User: The target is a DUF3194 domain-containing protein from an unclassified Rathayibacter.

Target sequence: MQQMTHASATFTTTDEVCAALLAFVGSIDAGGPSESVAVPALRVDGQAMKVRMTLNADSAFVVVPVDADPQDENALAAASALAVDELRGRTENHR

Starting nanobody, numbered sequentially along the chain: QVQLQESGGGLVQAGGSLRLSCAASGRTFSIFQMGWFRKAPGKEREFVAAISLSSGRTYYADSVKGRFAFSRDNAKNTVYLQMNSLKPEDTAVYYCVAIEQVRDSPLVDRLKYYWGQGTQVTVSS

The predicted pose of the binder on its target:
Amino acid sequence: MQQMTHASATFTTTDEVCAALLAFVGSIDAGGPSESVAVPALRVDGQAMKVRMTLNADSAFVVVPVDADPQDENALAAASALAVDELRGRTENHR
Amino acid sequence: QVQLQESGGGLVQAGGSLRLSCAASGRTFSIFQMGWFRKAPGKEREFVAAISLSSGRTYYADSVKGRFAFSRDNAKNTVYLQMNSLKPEDTAVYYCVAIEQVRDSPLVDRLKYYWGQGTQVTVSS
Repeated sequence: MQQMTHASATFTTTDEVCAALLAFVGSIDAGGPSESVAVPALRVDGQAMKVRMTLNADSAFVVVPVDADPQDENALAAASALAVDELRGRTENHR
Repeated sequence: QVQLQESGGGLVQAGGSLRLSCAASGRTFSIFQMGWFRKAPGKEREFVAAISLSSGRTYYADSVKGRFAFSRDNAKNTVYLQMNSLKPEDTAVYYCVAIEQVRDSPLVDRLKYYWGQGTQVTVSS
């Protein structure tokens, strides 16, 4: 799993969501409109959630790998699959 | 607040097919994301497939892509998992899950999971 920080907010998500989110941000046109995303994440107490954020071509993340608890990965698995597919589709639409 | 009932499990030979059903009751069906998970003996529970009931988009674990098809019937509040080309490795208890997004704050939705009881699928060689 990956710990990601954006705009002073820190959250932990799956490797697949992290990769898809970074690819999505890299696909946003410079000077284009900001885009909202919802990202599946774990709170520090292990509660599964979605975090909403607004991104543009200048958005940046700090990414730190963290050890995965199998129960935590399962808690996000369905939401992660849906988020990855959505982010990949939006990335393709930027071409 | 939502109850899920799986059905359609059983014993089947390798290469065979089964169709699992998951009926939901209690709350509005269209606001959930739905998924299937499975647990084999000695293994952790693993993701199989998910569907967004608002968009109808489906997603699969790599181990089942091309063999399993997830679909829905909104009129019956039911989702289905068509399982084709079954392998002994698919032997597991299959669980239906409903996932609700509950507003926690303006920027955060909490994910609440509702699990079914499970249905056994056994694939013999």

Every structure here, and every gain, loss or tie in binding, is computed rather than measured.

Characterise the binding outcome of R to I at position 110.

Reply: Predicted binding improves, and the swap is kept. Both side chains in this CDR3 position rest against target Q47, so the contacts don't explain the gain. Shedding a positive charge may help near a target surface bearing R43, K50 and R52.

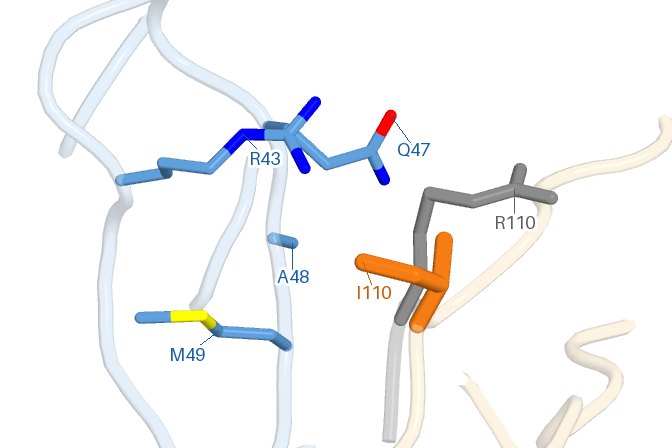
R to I at position 110 beside target R43, Q47, A48 and M49, with the old side chain gray, the new one orange and the target blue. Here and below, any dashes link polar atoms that lie close in one sampled model; the text counts only contacts that most of the models share.

User: Is L to Y at position 107 tolerated without loss of affinity?

Reply: Yes, predicted affinity is about the same, and L107 stays for now. Either residue forms a backbone-to-backbone hydrogen bond with target R52, which needs no particular side chain. Binder P106 adds a backbone bond to R52, to no evident benefit.

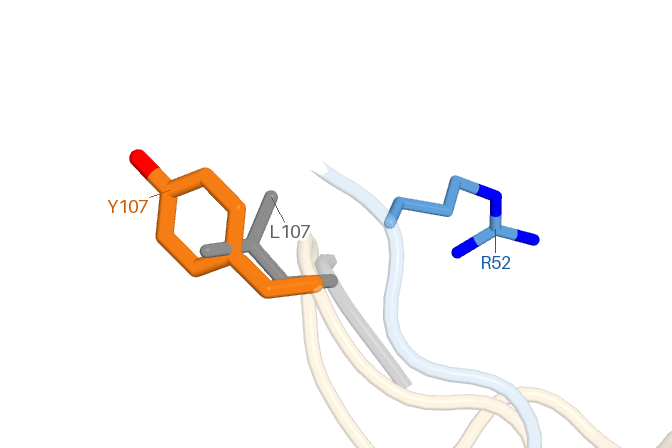
L to Y at position 107, with target R52.

User: Does L to E at position 107 make this a better binder?

Reply: No, it is predicted to be no different and isn't adopted. Glutamate keeps the backbone bond to target R52 but forms no salt bridge with it. Binder R103, S105 and P106 also gain contacts with R52, without shifting the outcome.

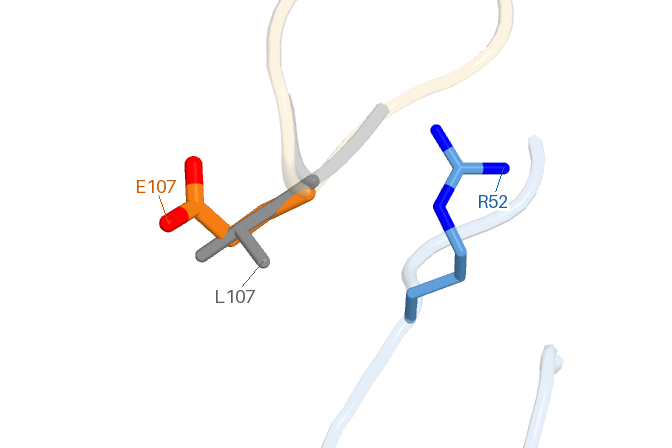
L to E at position 107, with target R52.

User: Is Y to Q at position 59 something I'd regret ordering?

Reply: Not by the predictions: binding improves greatly, and this becomes the best design so far. In CDR2, tyrosine lies against A81 on a target helix. Glutamine keeps that contact, reaches L82 and D85, and hydrogen-bonds to D85. Its flexible chain and amide tip probably suit this mix of nonpolar and acidic surface.

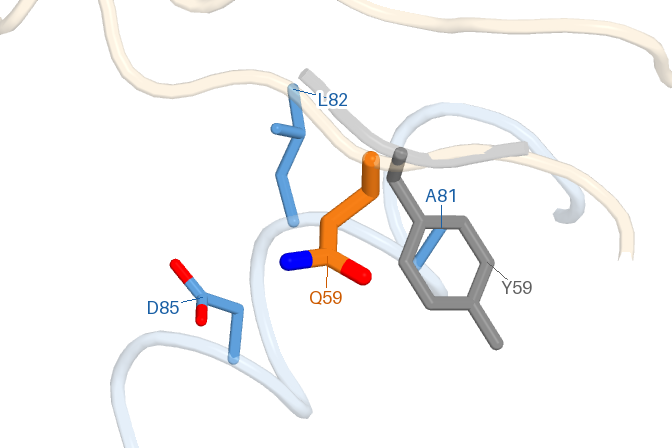
Y to Q at position 59, with target A81, L82 and D85.

User: Explain what R to F at position 57, together with S to D at position 105, does to binding.

Reply: The pair sharply impairs predicted binding and is dropped. R57 in CDR2 forms a salt bridge with target D85, whereas phenylalanine only grazes L82 and D85. In CDR3, S105 brushes target R52, and aspartate makes no lasting contact. The lost salt bridge is a plausible cause, but neither swap is tested alone.

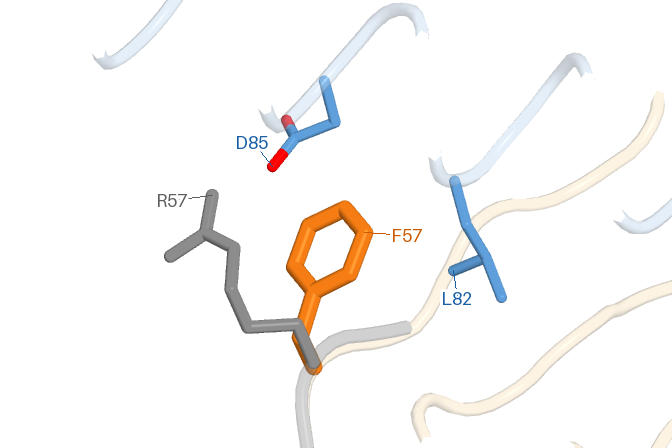
R to F at position 57, with target L82 and D85.

User: Does Q to G at position 33, with V to T at position 108, gain or lose affinity against the best design so far?

Reply: Neither; modelled affinity is conserved, and both swaps are left behind. Glycine gives up most of Q33's contact from CDR1 to target L82, while threonine, shaped much like valine, still meets target M49. Binder Q59 loses L82, but binder R57, I99 and D104 settle against target D85, A78 and M49 respectively, perhaps compensating.

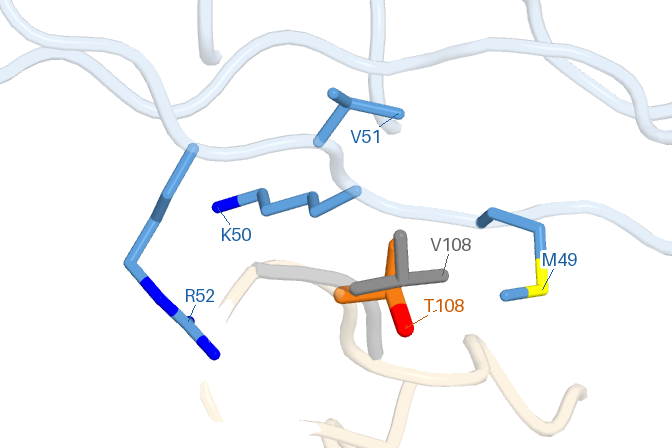
V to T at position 108, with target M49, K50, V51 and R52.

User: Characterise the outcome of Q to E at position 33 combined with L to Y at position 107.

Reply: Computed binding improves, and both swaps carry forward. Glutamate retains glutamine's contact with target L82 and adds a salt bridge to target K50. Y107 keeps the backbone bond to target R52. Since that tyrosine is neutral by itself in an earlier design, E33 is the likelier contributor, though it is never tested alone.

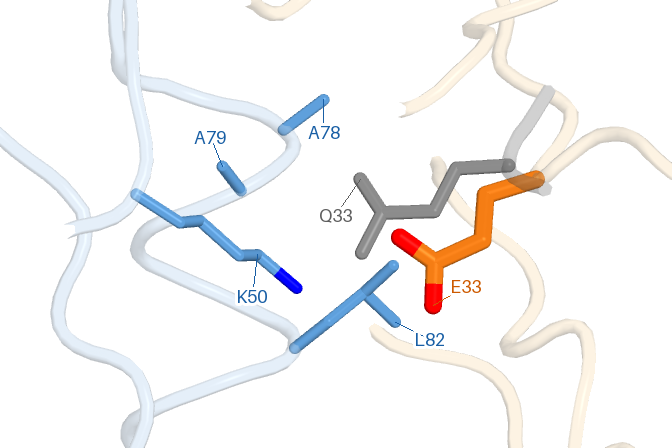
Q to E at position 33, with target K50, A78, A79 and L82.

User: Is S to F at position 52 tolerated?

Reply: No, predicted affinity falls, so serine stays. Binder S52, in CDR2, only skims target L82, while phenylalanine presses against it. More contact doesn't help here, possibly because the ring crowds a spot where binder E33, A50 and Q59 already meet L82.

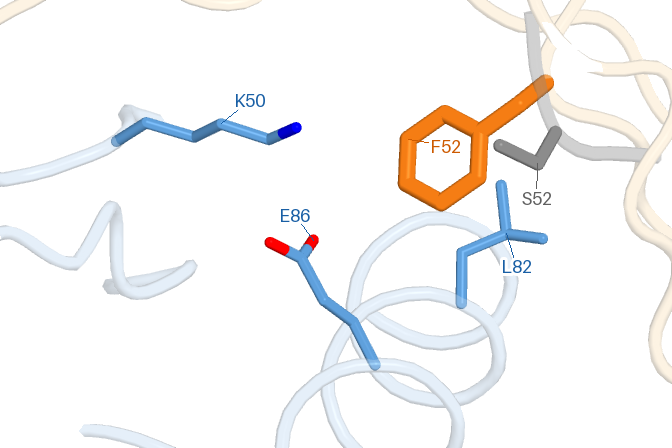
S to F at position 52, with target K50, L82 and E86.

User: Does I to Y at position 110, plus Y to W at position 113, make a better binder?

Reply: No, the prediction is a far worse one, and neither is kept. Y110 preserves the contact with target Q47 and adds contact and a hydrogen bond with target R43. Y113 in CDR3 hydrogen-bonds to the backbone of target A75, whereas tryptophan, lacking the hydroxyl, merely leans on A75. That lost bond or the added bulk could be responsible; the variant can't separate them.

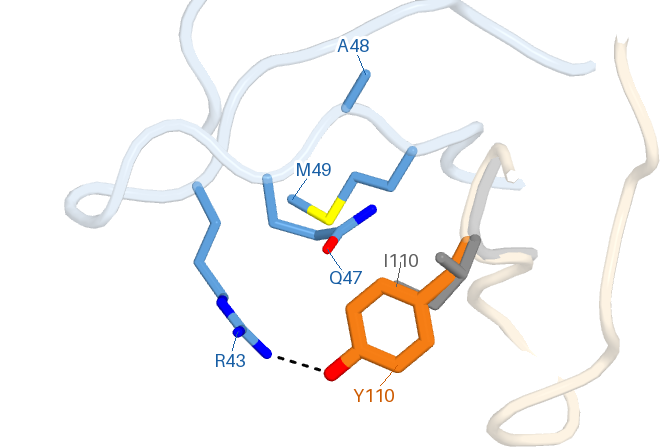
I to Y at position 110, with target R43, Q47, A48 and M49.

User: Would I regret ordering R to T at position 103?

Reply: Not really; expected binding is about the same, and R103 remains. This CDR3 arginine lies against target R52, putting two positive charges close together. Threonine removes that repulsion but also most of the contact, and the effects may cancel.

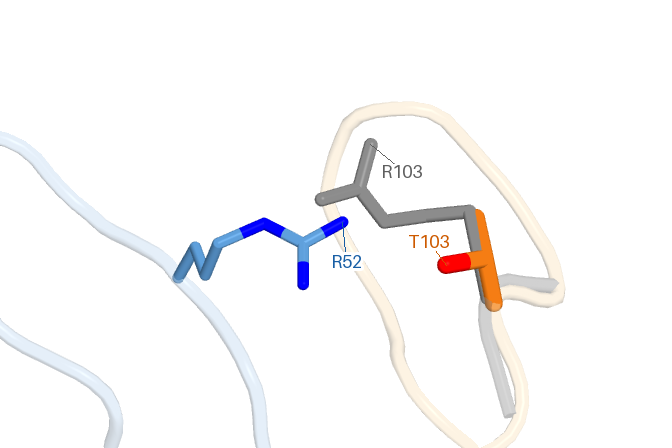
R to T at position 103, with target R52.

User: Explain what S to K at position 52 does.

Reply: It leaves predicted binding essentially unchanged and isn't taken up. Lysine makes fuller contact with target L82 than serine does and forms a salt bridge with target E86. That charge pairing may offset the cost of a larger side chain, a compensation phenylalanine cannot offer.

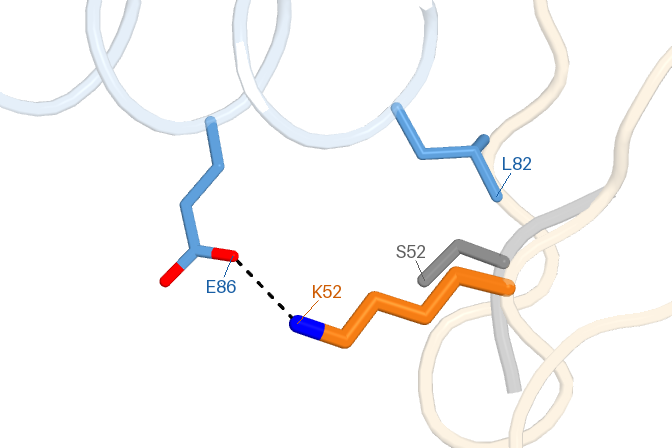
S to K at position 52, with target L82 and E86.

User: Does A to V at position 50 gain or lose affinity?

Reply: Neither, in the model, so alanine stays. Both residues sit in CDR2 against target A78 and L82. The salt bridge from binder E33 to target K50 disappears, so either valine's extra nonpolar surface makes up for it or that bridge isn't essential.

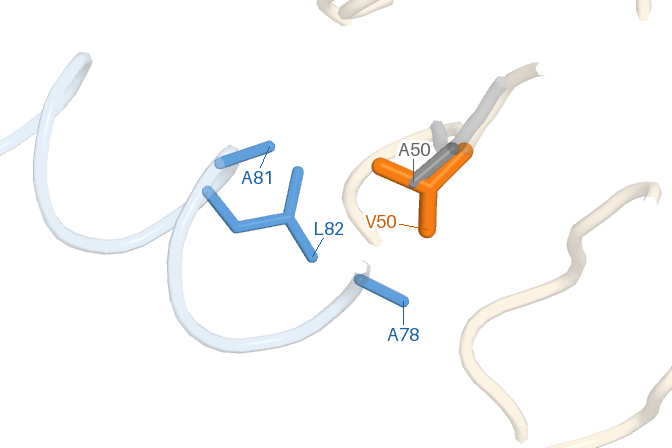
A to V at position 50, with target A78, A81 and L82.

User: Characterise the outcome of Y to I at position 107.

Reply: Predicted binding is much the same, and Y107 is retained. The backbone bond to target R52 persists, as it does with leucine and glutamate, suggesting that this position works through its main chain.

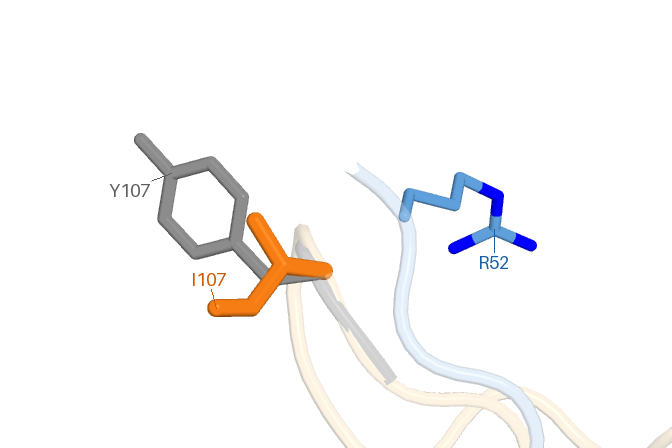
Y to I at position 107, with target R52.

User: Is D to L at position 109, along with Y to I at position 113, tolerated?

Reply: No, computed affinity drops steeply, and both are discarded. Leucine keeps D109's backbone bond from CDR3 to target K50 and nestles against that residue, but loses the salt bridge to target R52. I113 loses the hydrogen bond to target A75 and scarcely reaches it.

The framework loosens too: binder R45 loses its backbone bond to target N74, and binder F47 loses target A77 and A78, although binder I99 picks up A78. The loss can't be assigned to either swap alone.

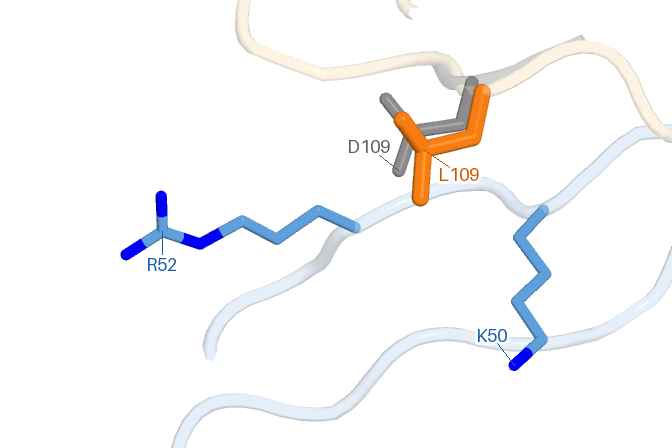
D to L at position 109, with target K50 and R52.

User: Does I to V at position 110 make a better binder?

Reply: No, it is predicted to be comparable, so I110 stays. Valine still rests on target Q47, suggesting that a smaller uncharged, branched side chain suffices.

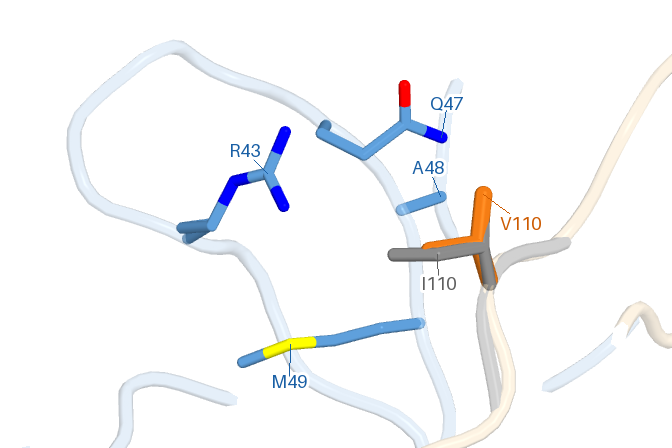
I to V at position 110, with target R43, Q47, A48 and M49.

User: Would I regret ordering S to I at position 52?

Reply: Probably; predicted binding gets worse, and serine is kept. Isoleucine sits more firmly against target L82, but binder Q59 loses its own contact there. As with phenylalanine, the likely problem is bulk without a compensating salt bridge.

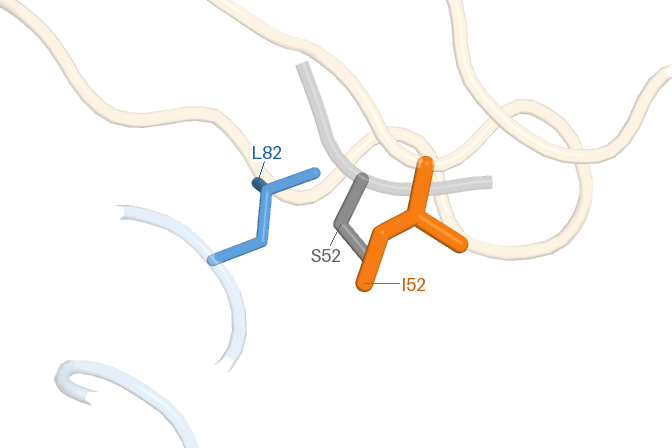
S to I at position 52, with target L82.

User: Which design is best overall?

Reply: The one with Q to E at position 33, Y to Q at position 59, L to Y at position 107 and R to I at position 110. Its interface is modelled with confidence, and it is predicted to bind far better than the starting nanobody.

Final sequence: QVQLQESGGGLVQAGGSLRLSCAASGRTFSIFEMGWFRKAPGKEREFVAAISLSSGRTQYADSVKGRFAFSRDNAKNTVYLQMNSLKPEDTAVYYCVAIEQVRDSPYVDILKYYWGQGTQVTVSS

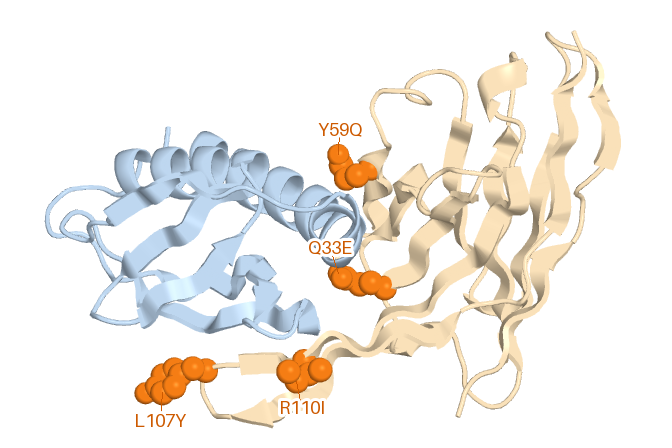
The final complex, with the target pale blue, the binder pale orange and side chains that differ from the start as orange spheres.

User: What does this target want from a binder?

Reply: The predictions favor a grip on both its strand and its helical surface. Along the strand, binder positions 107, 109 and 111 make backbone bonds to target R52, K50 and A48. Position 107 accepts varied side chains, while 110 does well with isoleucine or valine. Acidic residues at binder 33 and 109 complement target K50 and R52.

On the helical side, binder F37, F47 and A50 cover a nonpolar patch formed by target A77, A78, A81 and L82. Glutamine at binder 59 gives the clearest single gain, joining R57 in engaging target D85.

The predictions argue against bulky nonpolar residues at binder 52 and a return to arginine at 110. They also favor keeping binder R57, D109 and Y113, though the evidence for those three comes only from paired swaps.